Side-chain changes in a nanobody against a DUF1150 protein

This site on the DUF1150 domain-containing protein from Rhodobacterales poses a mixed chemical problem. Its helices and strands present leucine, isoleucine and valine among glutamines and charged residues, so a binder has to cover greasy surface while leaving the neighbouring polar groups with partners or water. The structures and effects on binding described here are a prediction model's presumably reasonable guesses, and none is measured.

Target sequence: MTQEEVTTTEQKIVYIREVAVDDLPEEVQEQAEGLKTLYAIGGEDGEQLALARDRELAFIVARQNGMEPHSVH

Starting nanobody (VHH): DVQLVESGGGLVQPGGSLRLSCAASGFTSSIKYMGWFRQAPGKEREFIGSINTRSGSTFYAVSEKGRFTISRDNSKNTLYLQMNSLRPEDTAVYYCAAIEKGGYLYEPYWGQGTLVTVSS

Co-folded model of the target and the binder:
Amino acid sequence: MTQEEVTTTEQKIVYIREVAVDDLPEEVQEQAEGLKTLYAIGGEDGEQLALARDRELAFIVARQNGMEPHSVH
Amino acid sequence: DVQLVESGGGLVQPGGSLRLSCAASGFTSSIKYMGWFRQAPGKEREFIGSINTRSGSTFYAVSEKGRFTISRDNSKNTLYLQMNSLRPEDTAVYYCAAIEKGGYLYEPYWGQGTLVTVSS
């Protein structure tokens, strides 16, 4: 643990998974600028919380929001 | 678009300290996080830590526990990495990153990197 301690409450578990850009709404596809995959941060209940251009970035975003990310397929 | 320029790298002896700087231009409120990464020769890029640009809250990779400190000077849009107790295995190119949420997804912006060499 660094100078900042993860404290007190149970962290929300989230899953980082690849998503096909073609399966996303058209607005998201246009922002993706030719990428074929993005990385979704999803909750245990299946809710999509955020999207990121790469898995490392998704991991950082999840950790910065107090979540415990796990990679899945 | 945000542009990032790292500085402060150089040659340092084992056990030494070094402070890296990352000057940001074009910074906007859509930049949600900033962070430090490094890449040693022949290895994949490794996350060091990040800071929330609004709250100032930091998060560090476990491997860097206690030796590295991230801070930010909001008035100058400058991110710092203070590195203490340096070891030869800390030799790498160190990169500053800004993480933007633009519309629907998070995107990274990278600096050019600054070389840190730890050797006697």
């Amino acid at each position: 643990m660094t100078q900042e301690e993860v404290t007190t409450t149970e962290q929300k578990i989230v899953y980082i998974r690849e998503v096909a850009v073609d399966d996303l709404p058209e607005e998201v596809q246009e922002q993706a600028e030719g990428l074929k995959t993005l990385y979704a941060i999803g909750g245990e209940d299946g809710e999509q919380l955020a999207l990121a251009r790469d898995r490392e970035l998704a991991f950082i975003v999840a950790r910065q929001n107090g979540m415990e990310p796990h990679s899945v397929h | 678009d945000v542009q990032l320029v790292e500085s402060g790298g150089g040659l340092v002896q084992p056990g030494g300290s070094l402070r890296l700087s990352c000057a940001a231009s074009g910074f906007t409120s859509s930049i949600k996080y900033m962070g430090w990464f490094r890449q040693a020769p022949g290895k994949e890029r490794e996350f060091i830590g990040s800071i929330n640009t609004r709250s100032g809250s930091t998060f560090y990779a476990v491997s860097e526990k206690g030796r590295f400190t991230i801070s930010r000077d909001n008035s100058k849009n400058t991110l710092y990495l203070q590195m203490n107790s340096l070891r030869p295995e800390d030799t790498a190119v160190y990169y500053c990153a800004a993480i933007e949420k633009g519309g629907y997804l998070y995107e990274p912006y990278w600096g050019q990197g600054t070389l840190v060499t730890v050797s006697s």

Residues are numbered sequentially along each chain, not by an antibody scheme. At the start, the binder's CDR3 reaches from the helix around target Q31 to the strand at target L51. Side chains from CDR1, CDR2 and the framework meet the helix spanning target E56 to N65. Each mutant is made from, and compared with, the current lead, which at first is the starting design.

1. S50H with Y106V is predicted to bind far more weakly. In the current lead, binder S50 in CDR2 hydrogen-bonds to target Q64. Binder Y106 in CDR3 pairs its backbone with target L51 and R53 and rests against A50, A52, L57 and V61. The mutant cannot be placed reliably, so its contacts are unknown. Histidine may crowd the glutamine, and valine may be too short to replace the ring, but the two effects cannot be separated.

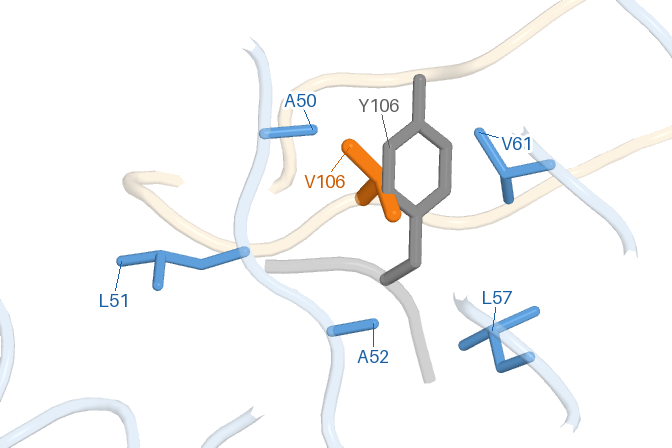
Binder Y106V, with the old side chain in gray, the new one in orange, and target A50, L51, A52, L57 and V61 in blue. Here and below, any dashes link polar atoms that lie close in one sampled model; the text goes by what most predictions agree on, which may be fewer bonds.

2. Combining I51E and I99L makes binding less likely, by the model. Binder I51 in CDR2 only grazes target Q64, whereas I99 in CDR3 sits against target L57 and I60. No dependable arrangement emerges for the mutant. Leucine's different branching might fit that helix less well, or glutamate might disturb a position that usually faces the nanobody's core.

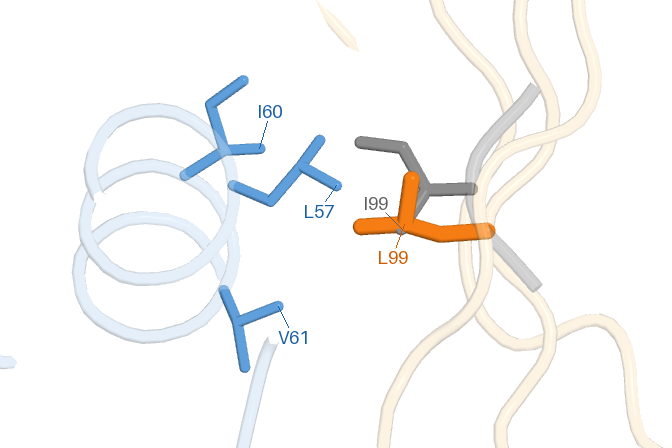
Binder I99L beside target L57, I60 and V61.

3. The pair N52F and G102R is predicted to destabilize the complex. Binder N52 lies at the margin of target Q64, and binder G102 has a backbone hydrogen bond with target Q31. Both changes add bulk, and losing glycine also restricts the turns that CDR3 can make. Either could matter, but the mutant's position is too uncertain to tell.

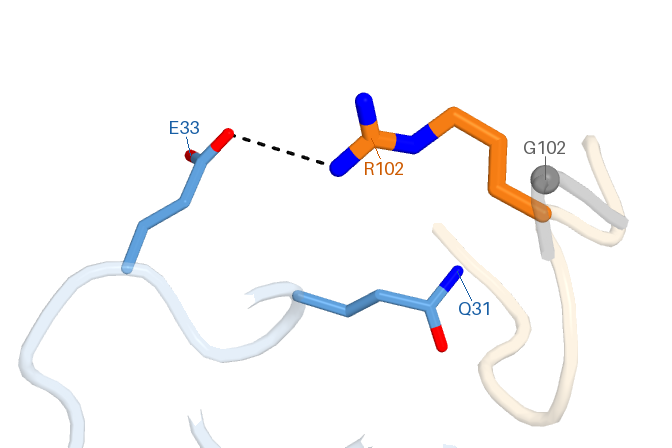
Binder G102R with target Q31 and E33.

4. With S57N and E107W, predicted binding is much weaker. Binder S57 in CDR2 hardly meets target Q64, while E107 in CDR3 hydrogen-bonds to target Q31 and forms a salt bridge with R53. The model finds no convincing complex. A large indole may not fit between these polar groups, although the asparagine could also contribute.

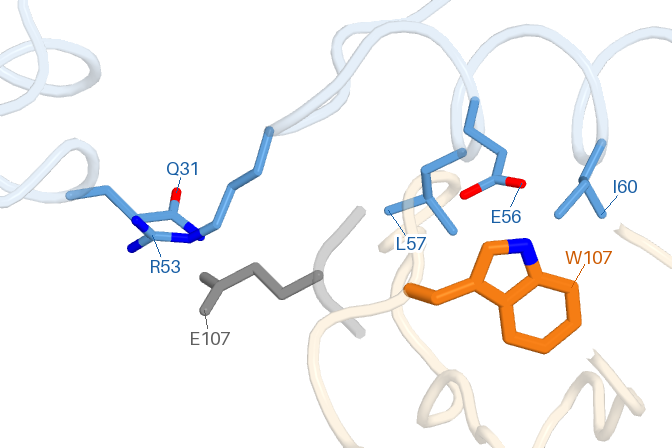
Binder E107W, laid onto the earlier design's pose, near target Q31, R53, E56, L57 and I60.

5. E107S alone is predicted to strengthen binding, and this mutant becomes the current lead. Serine still touches target R53 but gives up the salt bridge and the hydrogen bond to target Q31. Nearby, binder Y104 gains a backbone-to-backbone hydrogen bond with target L51 and leaves target E27, while binder G102 loses its bond to Q31. A smaller residue plausibly lets the loop settle against the strand. Exposed salt bridges are often worth little, because both charges are already well served by water.

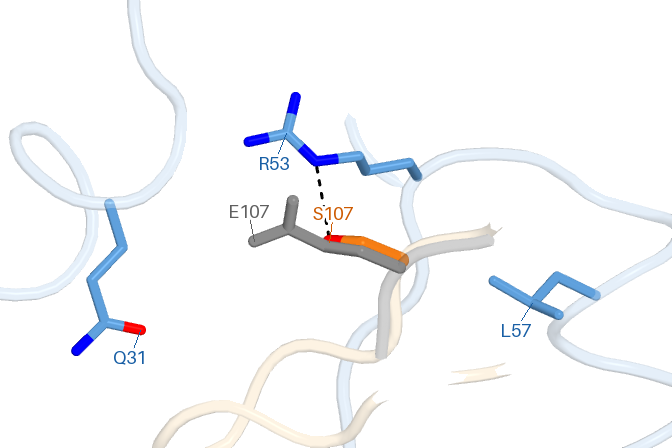
Binder E107S next to target Q31, R53 and L57.

6. K32E leaves predicted binding about the same. Neither lysine nor glutamate at this CDR1 position keeps a lasting contact with the target, which probably explains why the charge can be reversed so cheaply. The change is not carried forward.

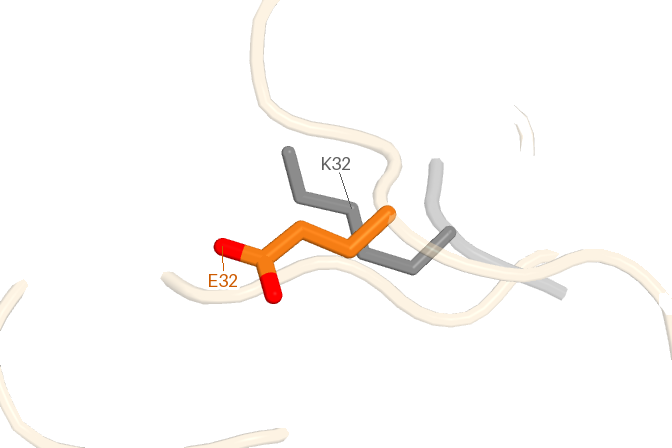
Binder K32E, with no target residue close enough to be drawn.

7. T53V together with L105Y is predicted to bind far more tightly, and both changes enter the current lead. Binder position 53 in CDR2 has no persistent target contact before or after. Binder L105 in CDR3 lies against target Q31, L38, L51, A52 and R53. Tyrosine keeps all but A52, extends to A32 and L35, and hydrogen-bonds to the backbone of Q31. Around it, binder Y104 trades its bond to target L51 for packing against E27 and Q31, binder Y106 leaves target A50, and binder S107 eases away from target R53. Tyrosine is the likelier cause, since it offers a ring to the leucines and a hydroxyl to the backbone, but it is not tested alone.

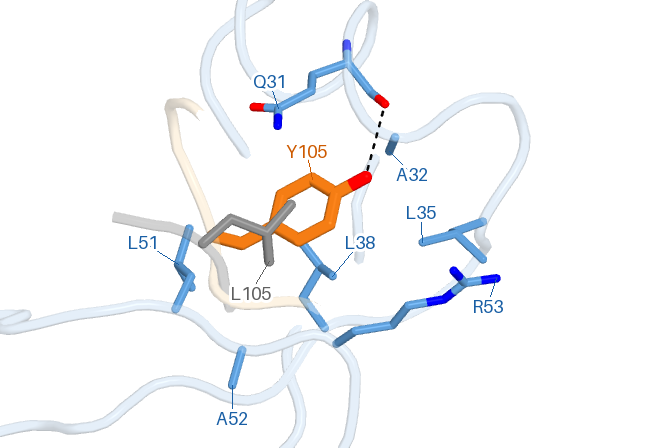
Binder L105Y among target Q31, A32, L35, L38, L51, A52 and R53.

8. The single change S50R is predicted to weaken binding greatly. Binder S50 hydrogen-bonds to target Q64, and with arginine in its place the model no longer settles on a binding mode. This time position 50 alone is responsible. A long cationic side chain probably lacks room against the helix, and it may also be repelled by target R63.

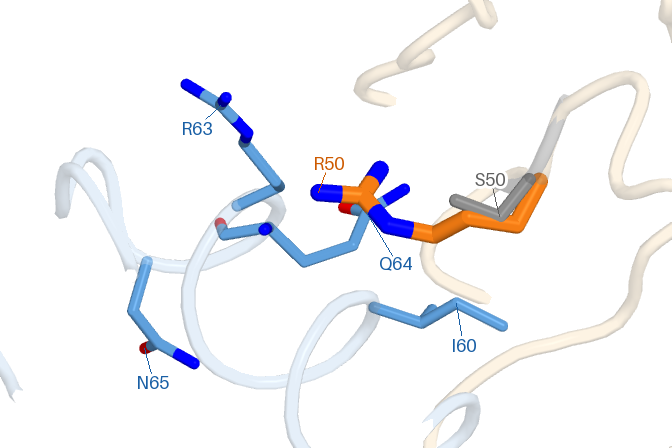
Binder S50R, laid onto the earlier design's pose, with target I60, R63, Q64 and N65.

9. A mutant carrying S50H and Y106L is much less likely to bind, by the model. The changes affect the bonds from binder S50 to target Q64, along with binder Y106, which pairs with the backbone of target L51 and R53 and covers A52 and V61. No trustworthy structure results. Leucine is larger than the valine of mutant 1, yet both come with S50H, so neither shows whether an aliphatic residue could serve at 106.

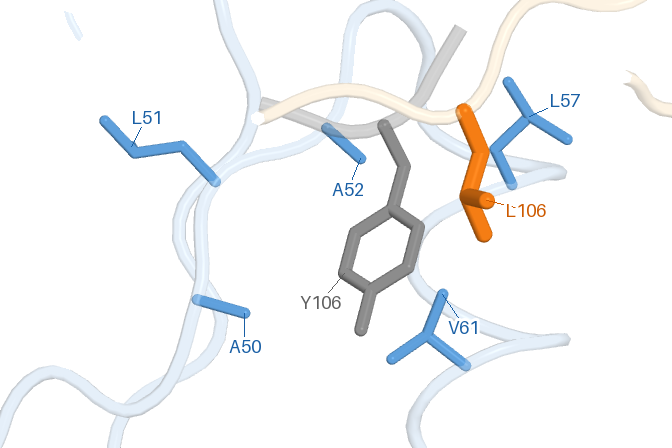
Binder Y106L facing target A50, L51, A52, L57 and V61.

10. F59E plus Y106R is predicted to destabilize the complex severely. Binder F59 in CDR2 leans on target R63, and binder Y106 on target A52 and V61. Glutamate could in principle pair with R63, but there is no reliable placement to show that. Exchanging both rings for charges probably sacrifices packing and puts arginine on a nonpolar patch.

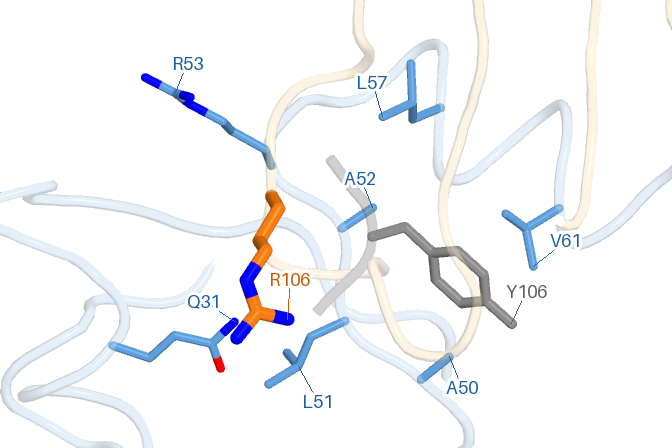
Binder Y106R, laid onto the earlier design's pose, near target residues including L51, A52, R53 and V61.

11. For S50R with Y104V, the prediction is far weaker binding. In the current lead, binder Y104 lies along target E27, V28 and Q31, with a backbone hydrogen bond to Q31. Valine would probably span less of this helix, though the mutant's contacts are unresolved. S50R, which replaces a partner of target Q64, is very damaging by itself, so the cost of Y104V remains unknown.

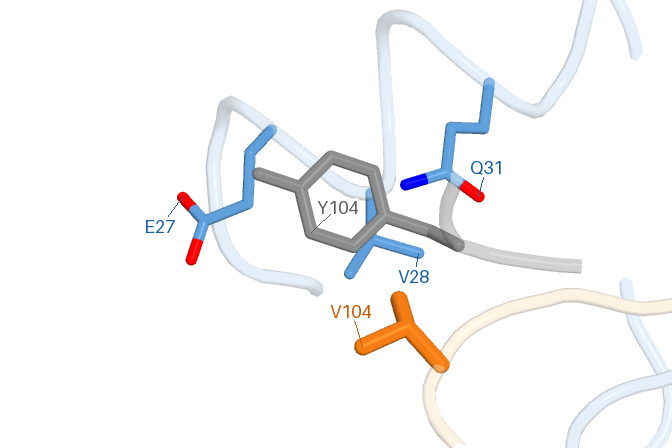
Binder Y104V alongside target E27, V28 and Q31.

12. Y105I and S107D are predicted to weaken binding sharply. Isoleucine retains much of the hydrophobic contact and adds target A52, but loses target L35 and the hydrogen bond to the Q31 backbone. Aspartate forms a salt bridge with target R53, which serine only brushes, and binder Y106 regains target A50. The likely reading is that these gains cannot repay the loss of tyrosine. An acid at binder 107 may also be a cost itself, as mutant 5 suggests.

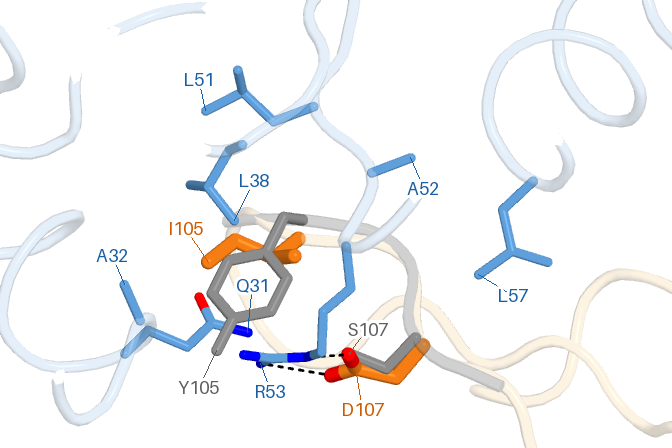
Binder Y105I and S107D with target Q31, A32, L38, L51, A52, R53 and L57.

13. Introducing Y33T and P108V makes binding far less likely, by the model. Binder Y33 in CDR1 contacts target V61 and Q64 and hydrogen-bonds to N65, whereas threonine scarcely reaches Q64. Binder P108 in CDR3 rests on target R53 and L57, while valine only skims D54 and L57. Binder S50 and Y104 lose backbone hydrogen bonds and I99 leaves target I60, although Y106 and S107 gain some packing. Shorter reach at 33 and a less rigid loop at 108 may both loosen the interface.

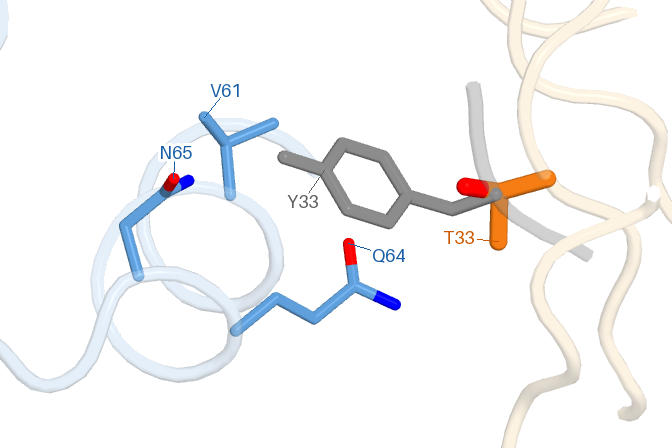
Binder Y33T near target V61, Q64 and N65.

14. S50D with G103L is predicted to stabilize the complex, and the current lead takes on both changes. Aspartate keeps a hydrogen bond to target Q64 and adds contact with I60. Binder Y33 also reaches I60, and binder S57 gains a backbone hydrogen bond with Q64. In CDR3, G103 only grazes target Q31, and leucine has no lasting contact. Binder Y104 loses its backbone bond to Q31, and Y105 leaves target R53. The contacts point to aspartate, a short acceptor that may fit where histidine and arginine seem not to, but leucine could help by shaping the loop.

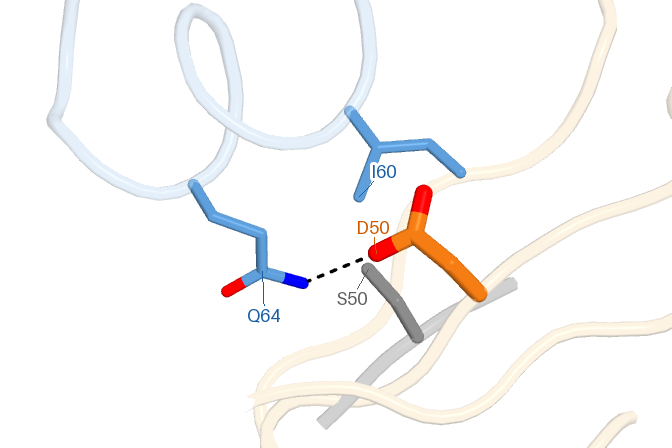
Binder S50D beside target I60 and Q64.

15. T58H and F59H make little difference to predicted binding, and neither is kept. Binder position 58 stays at the fringe of target Q64. Histidine at 59 preserves phenylalanine's packing against target R63 and Q64 and adds a hydrogen bond to Q64. That bond may merely offset the cost of taking a more polar ring out of water.

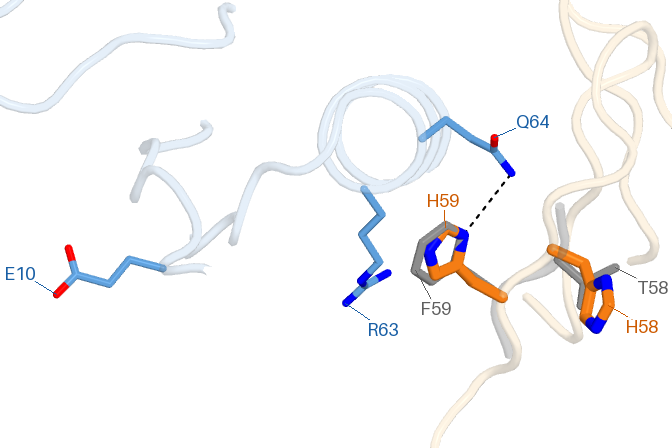
Binder F59H and T58H with target E10, R63 and Q64.

16. The F59K and Y104W mutant is predicted to bind much more weakly. Lysine stays against target Q64 but loses R63, whose like charge may repel it. Tryptophan meets the same target residues as tyrosine: E27, V28 and Q31. Binder D50 even gains packing with target Q64, as do Y105 and S107 with target R53. The contacts do not explain so large a loss or show which change causes it.

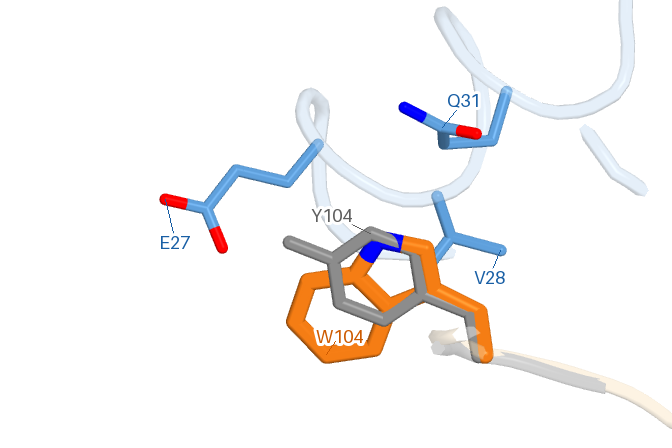
Binder Y104W against target E27, V28 and Q31.

The best design overall is mutant 14, which carries S50D, T53V, G103L, L105Y and E107S. It is predicted to bind far more tightly than the starting nanobody, and its interface is modelled with confidence.

Final sequence: DVQLVESGGGLVQPGGSLRLSCAASGFTSSIKYMGWFRQAPGKEREFIGDINVRSGSTFYAVSEKGRFTISRDNSKNTLYLQMNSLRPEDTAVYYCAAIEKGLYYYSPYWGQGTLVTVSS

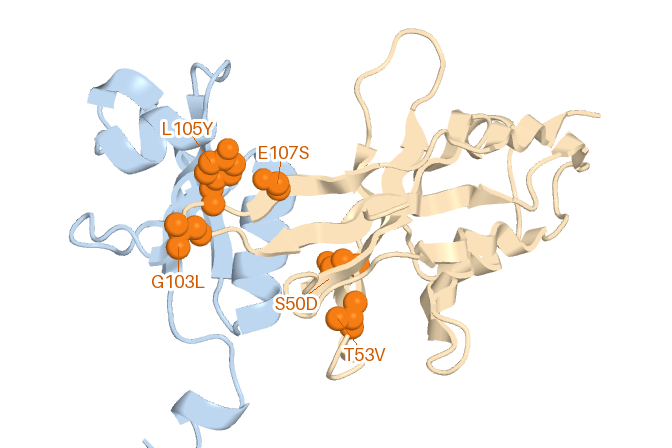
The whole final complex, with the target in pale blue, the binder in pale orange, and the side chains that differ from the start as orange spheres.

The predictions favor a binder with a run of tyrosines in CDR3. Binder Y104 lies along target E27, V28 and Q31, Y105 covers target L35, L38 and L51 while bonding to the Q31 backbone, and Y106 pairs with the target strand. The case for tyrosine is strongest at 105, where designs with leucine or isoleucine fare much worse, though always alongside a second difference. At binder 107, a small neutral serine is favored over glutamate, even at the price of a salt bridge.

On the target helix from E56 to N65, the favored design supplies packing from binder Y33, F37, F47, I99 and P108, and a flat ring at 59 against target R63. It surrounds target Q64 with short hydrogen-bonding residues at binder 50, 52 and 57. The clearest thing to avoid is arginine at 50. With less certainty, because the changes come in pairs, the predictions also disfavor histidine at 50, bulk at 107, and small or charged replacements for the interface rings.